# Side-chain chemistry at the interface of a minibinder and a plant protein

A glutamate, surrounded by leucines, alanines and a tyrosine, places a negative charge amid the nonpolar side chains of this largely helical site. It belongs to the target, protein DOUBLE-STRAND BREAK FORMATION-like isoform X2 from lamiids, of which the sequence here may be one domain.

Target sequence: MSNEVSRQISLFSTQMQNRIFGDGTIAILESLLASKDVKSSLEIRSALKEFMRHESLSIIREITEKSVENKLLIADFLIRAFVLIGDVESCLALRYEALLLRDEKASSDTRLEVSYHEWLTLAEQLFDNGFYSAATKTCERALLCIQMDNGICTEDDDCFNCEHAFENIKRLKDAAIILAASQTGTNRGSGK

Starting minibinder, 88 residues: MKNVYYYPAEVKFGLSESAIYFLQEQDPEDTIVFLQFVFALFLYEDKKYSKEEIKEKLKEFEKYLKNELKFDDKRTKKIIKSLRIIFL

A model of the two together, with the target as the first chain:
């Protein structure tokens, strides 16, 4: 059978348990997920998802005292892993909280400023996956970004693009509000 | 070999069984909101919260779910109950 798949699962698990958050660990995960045995096994993919959720919560609790820069590097690693595994909920939840952490710390470090483009990209991902309440809140963050730094630019092509962006974000927000209100029952079972 | 798909048992016991149950059995939108609270609780602070501080954070989060996300009482209580089981 695929002893190589078993070896790669053990290697990935060991890398995560040793807190090795590098491209090598990501490469192991990519190789593991590309194998036919893993692609064809819902049980293996489910176990990887459970393992990653468990490890991410453990890791996040351990990094409480680390610098904002280190927290963001580790969050980026976890987001990359969640994307590969296809854990949409964990990916989008962590992306939101990472952007919010940057936004809260931007007053003391302008390199952490979050652009409206970053919030909008996340809002579109949330909307496309049916997370309409979260998409609405994320649209609000994007609109605040446009409004807070002089709002609408009046000098050049950026001014025209800001007005277009503002209108597009508002349309997305209004659509998300409507769709959130129409979810009186559960939205489980629809595909992701 | 039949346990090749089963990662080490101590990894499964890293969270309470209630956390595992919540992550497996919930509506995806409830799951994302649950995970947002958990990630936020640890990302923003320089210290671990006491149980009393977590109770206050949960009261604030309950208001957020109702007032900002417009979740009804049943949905809100389910999420808050799951968080209380994990942290309290």
């Amino acid at each position: 059978m695929s002893n190589e798949v078993s070896r790669q699962i053990s290697l990935f698990s060991t890398q995560m348990q040793n807190r090795i958050f590098g491209d090598g660990t990501i490469a192991i995960l990519e190789s593991l997920l590309a194998s036919k045995d893993v692609k064809s096994s819902l049980e293996i993919r489910s176990a990887l998802k459970e393992f990653m959720r468990h490890e991410s919560l453990s890791i996040i609790r351990e990094i409480t005292e680390k610098s904002v820069e280190n927290k963001l590097l580790i969050a980026d690693f976890l987001i990359r892993a969640f994307v590969l595994i296809g854990d949409v909920e964990s990916c989008l939840a962590l992306r939101y909280e990472a952007l919010l952490l940057r936004d809260e710390k931007a007053s003391s470090d302008t390199r952490l400023e979050v652009s409206y483009h970053e919030w909008l990209t996340l809002a579109e991902q949330l909307f496309d996956n049916g997370f309409y309440s979260a998409a609405t809140k994320t649209c609000e963050r994007a609109l605040l970004c446009i409004q807070m730094d002089n709002g609408i630019c009046t000098e050049d092509d950026d001014c025209f693009n800001c007005e277009h962006a503002f209108e597009n974000i508002k349309r997305l927000k209004d659509a998300a509000i409507i769709l959130a209100a129409s979810q009186t029952g559960t939205n489980r079972g629809s595909g992701k | 070999m039949k346990n090749v798909y089963y990662y080490p048992a101590e990894v499964k016991f890293g969270l309470s069984e209630s956390a595992i149950y919540f992550l497996q059995e919930q509506d995806p939108e409830d799951t994302i909101v649950f995970l947002q609270f958990v990630f936020a609780l640890f990302l923003y602070e320089d210290k671990k919260y006491s149980k009393e501080e977590i109770k206050e954070k949960l009261k604030e989060f309950e208001k957020y779910l109702k007032n900002e996300l417009k979740f009804d009482d049943k949905r809100t209580k389910k999420i808050i109950k799951s968080l209380r089981i994990i942290f309290l």

Every structure and every conclusion about binding here comes from computational prediction, not measurement.

In the starting model, the binder's second helix runs across this glutamate, the target's Glu97, and meets it with Gln36, Phe39, Ala40, Leu43 and Tyr44. Each step applies mutations to the incumbent, the best design so far, and they are carried forward only if the variant replaces it.

## 1. F13L, F39T and F42E

Upon mutations F13L, F39T and F42E, the complex is predicted to form far less readily. In the incumbent's second helix, Phe39 rests against the target's Ile60, Ala93, Leu94 and Glu97, and Phe42 against its Ile60 and Arg61. The binder's loop residue Phe13 has no lasting contact. The variant cannot be placed reliably, probably because a small threonine and a charged glutamate cannot cover the surface that the rings did, though no mutation is isolated. The starting design remains the incumbent.

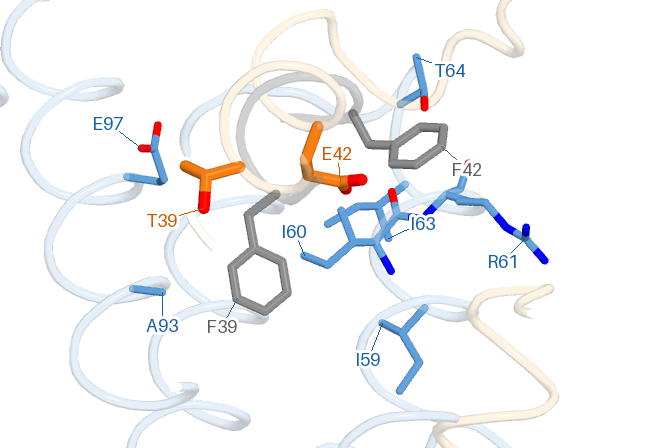
F39T and F42E, overlaid on the earlier pose near the target's Ile60, Arg61, Ala93 and Glu97, with old side chains gray, new ones orange and target residues blue. The close-ups each come from a single predicted structure, whose polar contacts are dashed; the description keeps to bonds found in a majority of the models.

## 2. T31R, A40K and Y44R

The variant with T31R, A40K and Y44R, all in the second helix, is a better predicted binder than the incumbent. Where the binder's Thr31 only touched the target's Glu89, Arg31 forms a salt bridge with it, despite lying close to the target's positive Arg53. The binder's Arg44 replaces the tyrosine's hydrogen bonds to the target's Glu97 with salt bridges to Glu97 and Glu104, and still lies against Leu100 and Leu101. The binder's Lys40 only grazes Glu97. Charge pairing plausibly explains the gain, although the pose also shifts. All three mutations are carried forward.

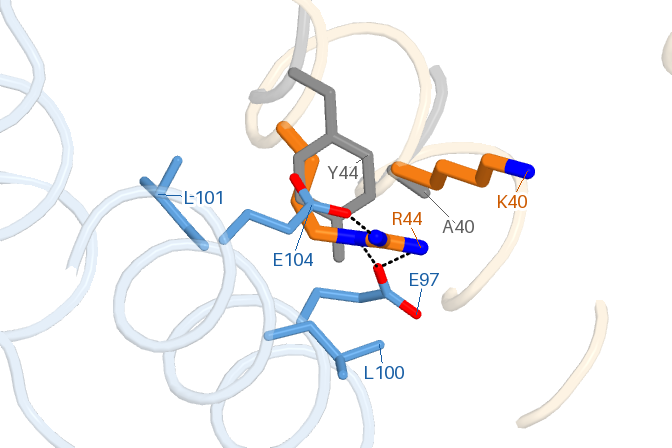
Y44R and A40K beside the target's Glu97, Leu100, Leu101 and Glu104.

## 3. L35G, D46M and E68Q

The combination of L35G, D46M and E68Q severely impairs predicted binding, and no dependable pose emerges. Glycine removes the binder's Leu35 side chain from the target's Ser90 and Ala93, and it tends to destabilize helices. The other mutations remove the charges that paired the binder's Asp46 and Glu68 with the target's Lys105 and Lys137, respectively. Any of these losses could matter, and the incumbent stays.

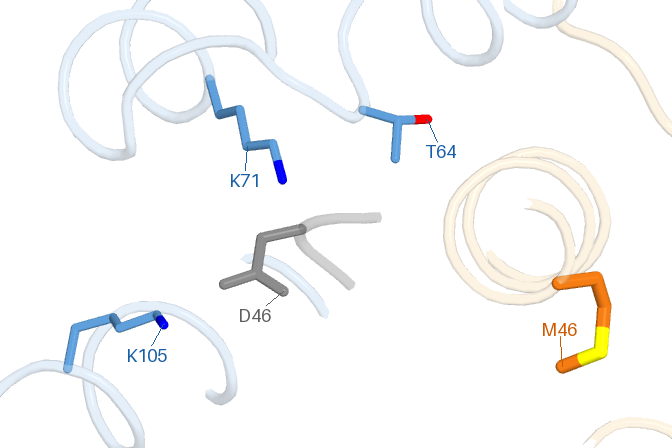
D46M, overlaid on the earlier pose near the target's Thr64, Lys71 and Lys105.

## 4. N3D and Y5A

N3D and Y5A, within the binder's N-terminal loop, have a roughly neutral influence on modelled binding. Position 3 makes no persistent contact in either form, and alanine gives up only the faint touch of Tyr5 on the target's Ala47 and Glu50. These side chains appear to contribute little, and neither mutation is kept.

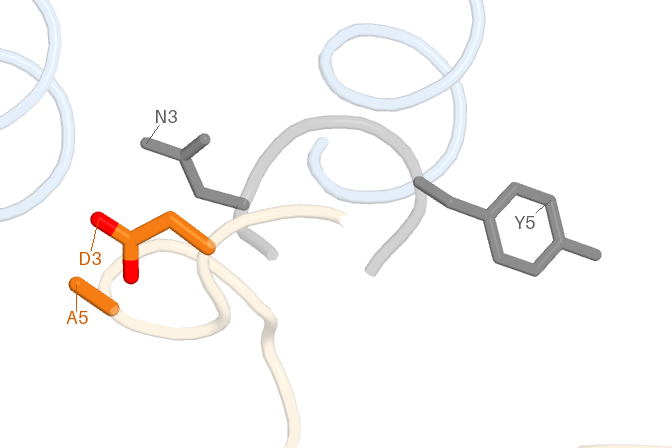
Y5A and N3D, with the old binder overlaid on the new pose and no target residue near enough to draw.

## 5. F13Y, R31H and R75W

With F13Y, R31H and R75W, predicted affinity decreases sharply. Histidine is shorter than arginine and mostly uncharged, so it is unlikely to preserve the salt bridge from the binder's Arg31 to the target's Glu89. The binder's Phe13, which in this incumbent contacts the target's Ser58 and Arg61, acquires a hydroxyl, while the peripheral Arg75 in its fourth helix becomes a bulky aromatic. Without a reliable pose the cause remains uncertain, and the variant is dropped.

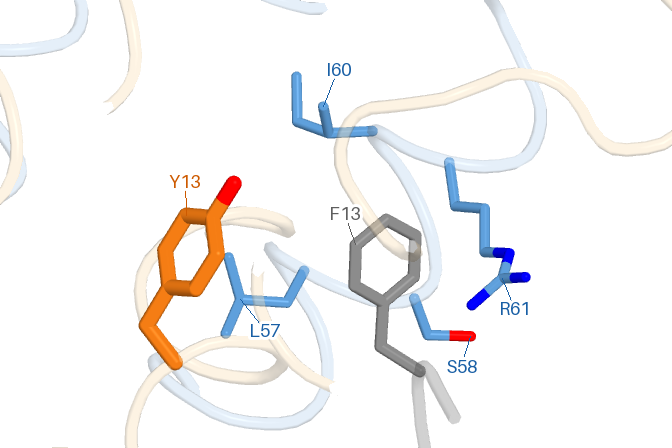
F13Y, overlaid on the earlier pose near the target's Leu57, Ser58, Ile60 and Arg61.

## 6. I32F and F42Y

Computation places the variant with I32F and F42Y above the incumbent. In the binder's second helix, Ile32 reached the target's Ala93 and Phe131. The larger phenylalanine keeps these partners and extends to Leu92, Tyr96, Leu126 and Ala134. The binder's Tyr42 repeats what Phe42 did, lying against the target's Ile60 and Arg61 with a backbone hydrogen bond to Thr64. Fuller occupation of a hydrophobic pocket by Phe32 is therefore the likelier explanation, though it is not tested alone. Both mutations are carried forward.

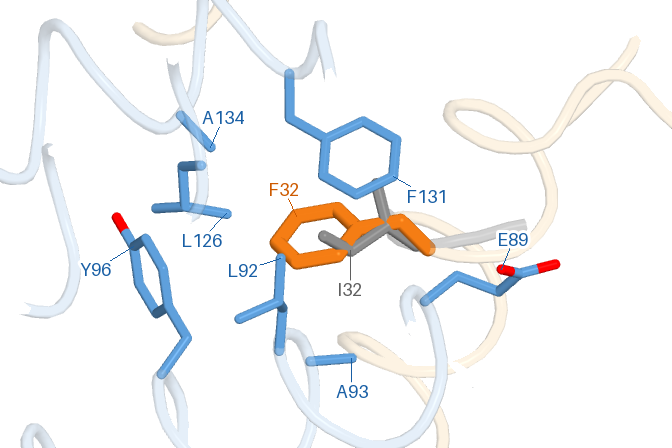
I32F among the target's Leu92, Ala93, Tyr96, Leu126, Phe131 and Ala134.

## 7. A9S and V11S

Upon mutations A9S and V11S, the complex is expected to form much less readily. In the binder's N-terminal loop, Ala9 touched the target's His54, while Val11 had no regular partner. Polar serines might alter the loop's conformation, but such sparse contacts do not explain why the variant finds no convincing pose. The incumbent is unchanged.

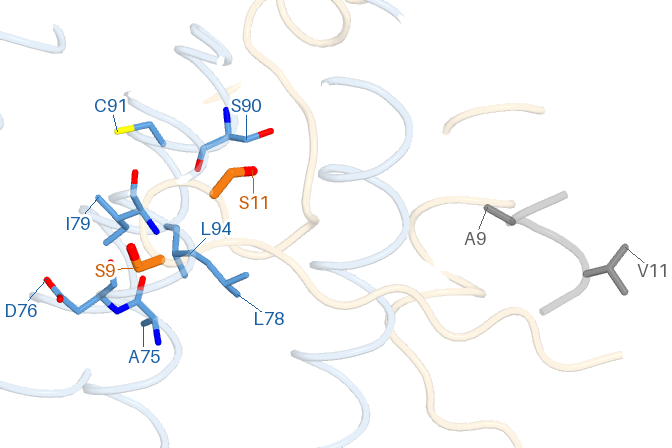
A9S and V11S, overlaid on the earlier pose, with the target's Ala75, Ile79, Ser90 and Leu94.

## 8. Y6H, F13Q and Q36R

The variant with Y6H, F13Q and Q36R is a far worse predicted binder than the incumbent. The binder's Gln36 formed a hydrogen bond with the target's Glu97. Arginine could in principle pair with that glutamate, yet the pose shifts and it merely brushes the target's Ala93. In the binder's loop, position 6 leaves the target's Ala47 and Glu50, and position 13 leaves His54. An opposite charge nearby evidently does not guarantee a salt bridge. None of the mutations is kept.

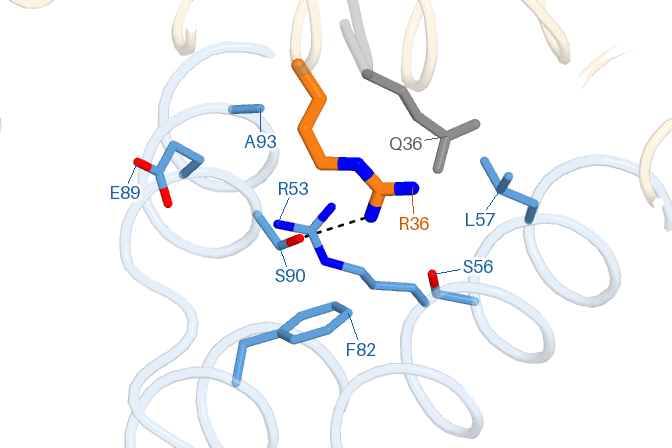
Q36R, with the old binder overlaid on the new pose, near the target's Arg53, Leu57, Glu89 and Ala93.

## 9. L35I and R75W

Together, L35I and R75W greatly impair modelled binding and leave the pose undetermined. The binder's Leu35 lay against the target's Glu89 and Ser90. Isoleucine is equally large but branches nearer the backbone, which may suit both this spot and the helix less well. The binder's Arg75 had no stable contact, but R75W also occurs in step 5 and cannot be excluded as a cause. The incumbent stays.

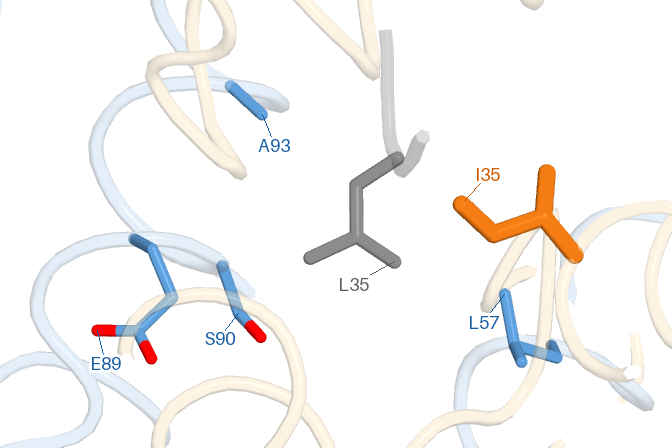
L35I, overlaid on the earlier pose near the target's Leu57, Glu89, Ser90 and Ala93.

## 10. V4L, V11S and Q36L

V4L and V11S in the N-terminal loop, with Q36L in the second helix, strongly favor predicted binding. The binder's Leu36 gives up the hydrogen bond to the target's Glu97 and instead nestles against Ala93, Tyr96 and Glu97, suggesting that this patch rewards nonpolar coverage. The binder's Leu4 has no lasting contact, and Ser11 only skims the target's Arg61.

The pose also shifts. The binder's Leu15 gains a backbone hydrogen bond to the target's Arg61, its Glu17 a hydrogen bond to His54, and its Leu23 a contact with Leu57, which its Val38 lets go. Q36L is the most plausible driver, but it is not isolated. All three mutations are carried forward, including V11S, which was discarded with A9S in step 7.

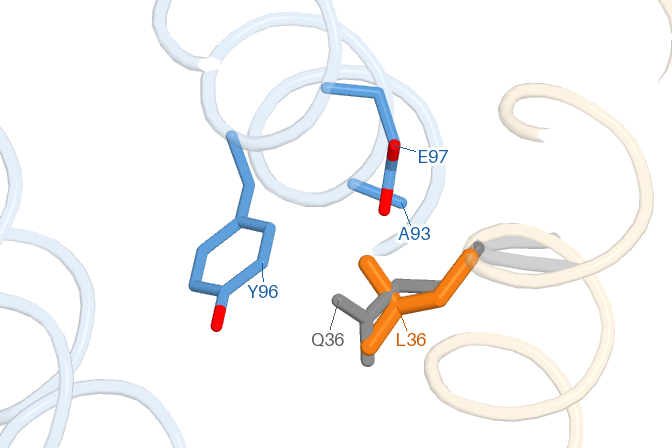
Q36L beside the target's Ala93, Tyr96 and Glu97.

## 11. A9S, E45S and D46P

With A9S, E45S and D46P, computed affinity decreases. In the loop after the binder's second helix, Ser45 keeps the backbone hydrogen bond to the target's Lys71 and Pro46 remains marginal, while position 9 stays out of contact. The clearer losses are distant, as the binder's Leu15, Glu17 and Leu23 surrender the contacts gained in step 10. The effect may thus be indirect, and the incumbent is retained.

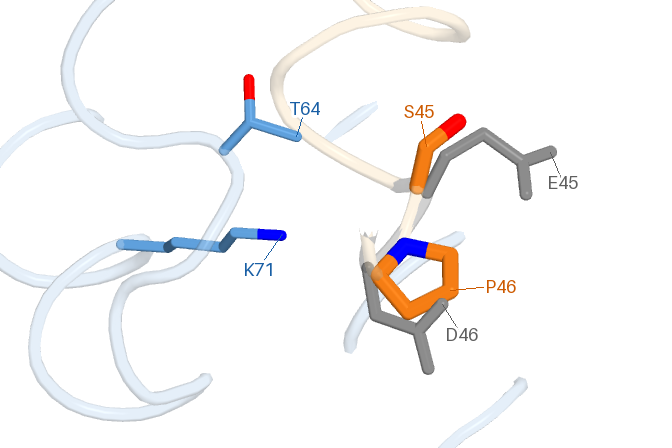
E45S and D46P near the target's Thr64 and Lys71.

## 12. F13N, V33F and D46P

Prediction places the variant with F13N, V33F and D46P below the incumbent. Unlike valine, Phe33 in the binder's second helix reaches the target's Ser133 and Ala134, whereas neither mutated loop residue holds a contact. The pose moves, however, and the binder's Leu15 and Glu17 lose their hydrogen bonds to the target's Arg61 and His54. The added packing apparently does not make up for this, and the mutations are dropped.

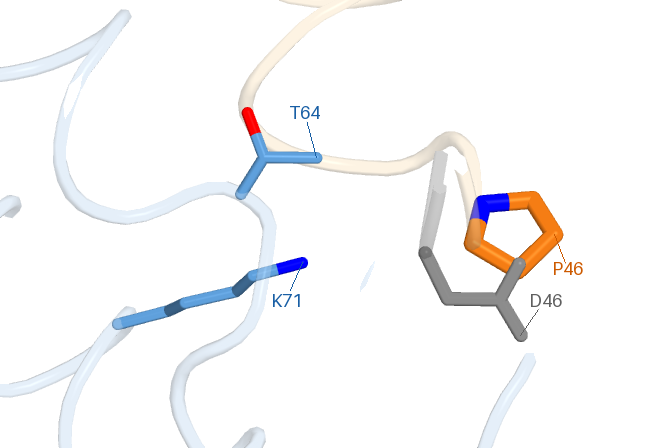
D46P near the target's Thr64 and Lys71.

## 13. A9S and F13N

Upon mutations A9S and F13N, the modelled complex forms less readily. Neither loop position engaged the target consistently in the incumbent. The binder's Asn13 now makes a backbone hydrogen bond to the target's Arg61, while its Leu15 loses that bond and its Glu17 loses its polar links to Arg61 and His54. The loop seems to settle into a less favorable arrangement, and the incumbent stays.

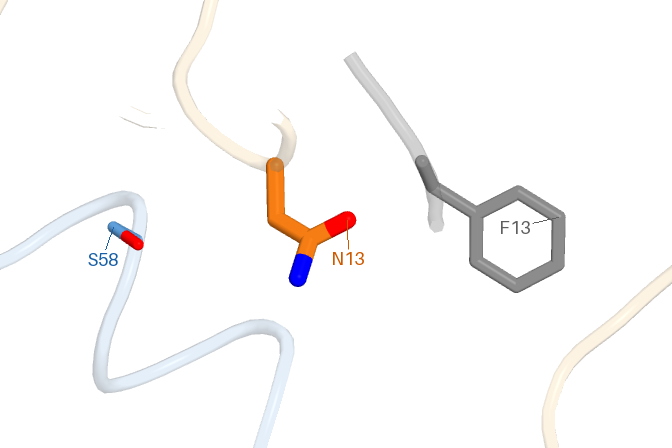
F13N near the target's Ser58, with the old binder overlaid on the new pose.

## 14. F13N, L35F and D46P

Combining F13N, L35F and D46P impairs expected binding. The binder's Phe35 keeps leucine's contact with the target's Ser90 but exchanges Ala93 for Arg53, perhaps because the ring is too large for the original space. Contacts at the mutated loop positions hardly change. The binder's Leu15 and Glu17 again lose their polar bonds, as in the other F13N variants, so the decline cannot be assigned to position 35. The variant is set aside.

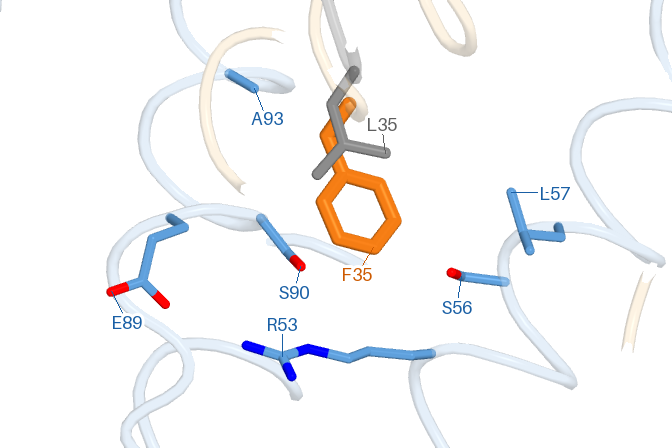
L35F among the target's Arg53, Leu57, Glu89, Ser90 and Ala93.

## 15. K40A, Y42F and K70G

K40A and Y42F, which restore starting residues in the second helix, together with K70G in a later loop, disfavor predicted binding. The binder's position 40 still only grazes the target's Glu97, position 42 keeps its partners, and position 70 has no steady ones. These local contacts do not explain the result, although the polar bonds of the binder's Leu15 and Glu17 disappear once more. The incumbent keeps Lys40, Tyr42 and Lys70.

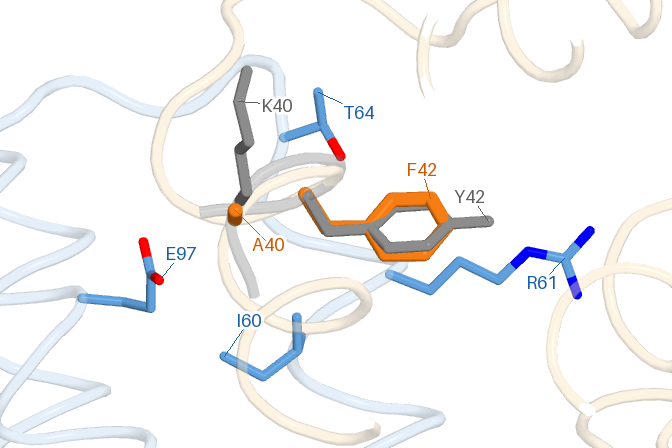
Y42F and K40A near the target's Ile60, Arg61, Thr64 and Glu97.

## 16. N3Y, L36H and D72R

With N3Y, L36H and D72R, predicted affinity falls steeply, and the model offers no trustworthy pose. In the binder's loops, Asn3 had no regular partner and Asp72 scarcely reached the target's Thr184. Suspicion therefore falls on L36H, which puts a polar ring where leucine covered the target's Ala93, Tyr96 and Glu97. This inference agrees with steps 8 and 10, and the incumbent stands.

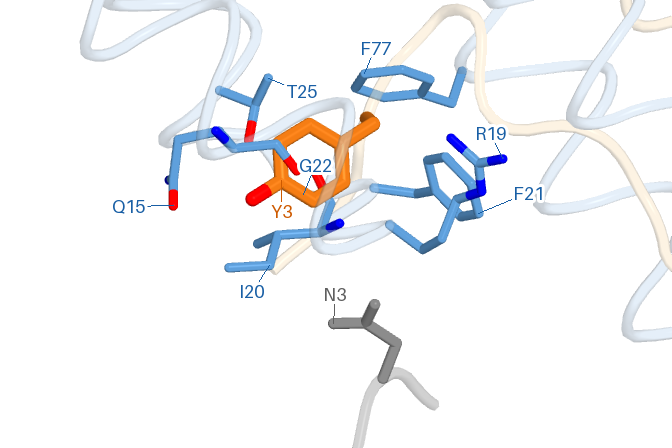
N3Y, overlaid on the earlier pose, with the target's Gln15, Arg19, Phe21 and Phe77.

## 17. N3S, E17I and L69I

Computation places the variant with N3S, E17I and L69I far below the incumbent. In the binder's first helix, isoleucine can reproduce neither the hydrogen bond of Glu17 to the target's His54 nor its salt bridge with Arg61. In the third helix, Ile69 loses the packing and backbone hydrogen bond that leucine made with the target's Ser133. The binder's position 3 remains uninvolved. The pose shifts, plausibly because both flanks of the interface loosen together, and the mutations are not kept.

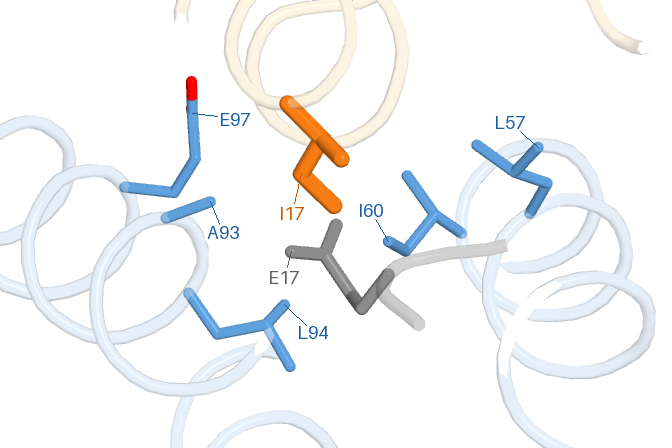
E17I, with the old binder overlaid on the new pose, near the target's Leu57, Ile60, Leu94 and Glu97.

## The resulting design and the preferences of the target

The best design overall is that of step 10, which is predicted to bind far better than the start. It carries V4L, V11S, T31R, I32F, Q36L, A40K, F42Y and Y44R.

Final sequence: MKNLYYYPAESKFGLSESAIYFLQEQDPEDRFVFLLFVFKLYLREDKKYSKEEIKEKLKEFEKYLKNELKFDDKRTKKIIKSLRIIFL

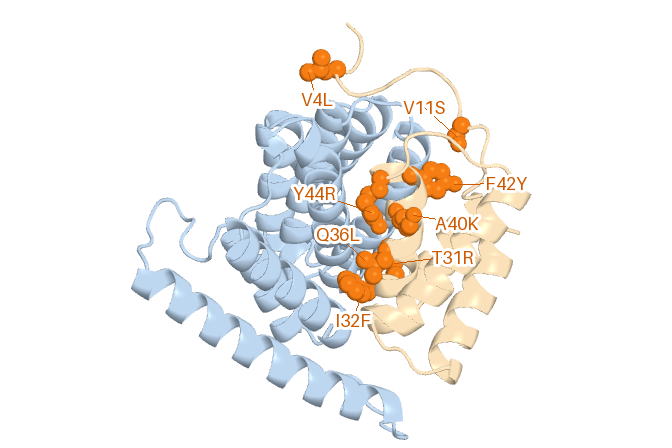
The whole final complex, with the target pale blue, the binder pale orange and side chains that differ from the start as orange spheres.

The predictions favor a binder whose second helix presents a hydrophobic face. Its Phe32 occupies the pocket around the target's Leu92, Leu126 and Phe131, its Leu35 and Leu36 flank the target's Ala93, and its aromatic residues at 39 and 42 cover the target's Ile60. Long positive side chains suit the ends of this face, with the binder's Arg31 pairing with the target's Asp87 and Glu89, and its Arg44 with Glu97 and Glu104.

On the flanks, the models favor acidic binder residues at 17 and 68, opposite the target's Arg61 and Lys137, and leucine at 69, against the target's Ser133. Because mutations were always combined, each preference is an inference. On that footing, the predictions disfavor small or charged replacements for the helix's aromatics, departures from leucine at 35, polar residues at 36, and loss of charge at 17 or 31. They also caution against changes, even distant ones, that break the bonds from the binder's Leu15 and Glu17 to the target's Arg61 and His54.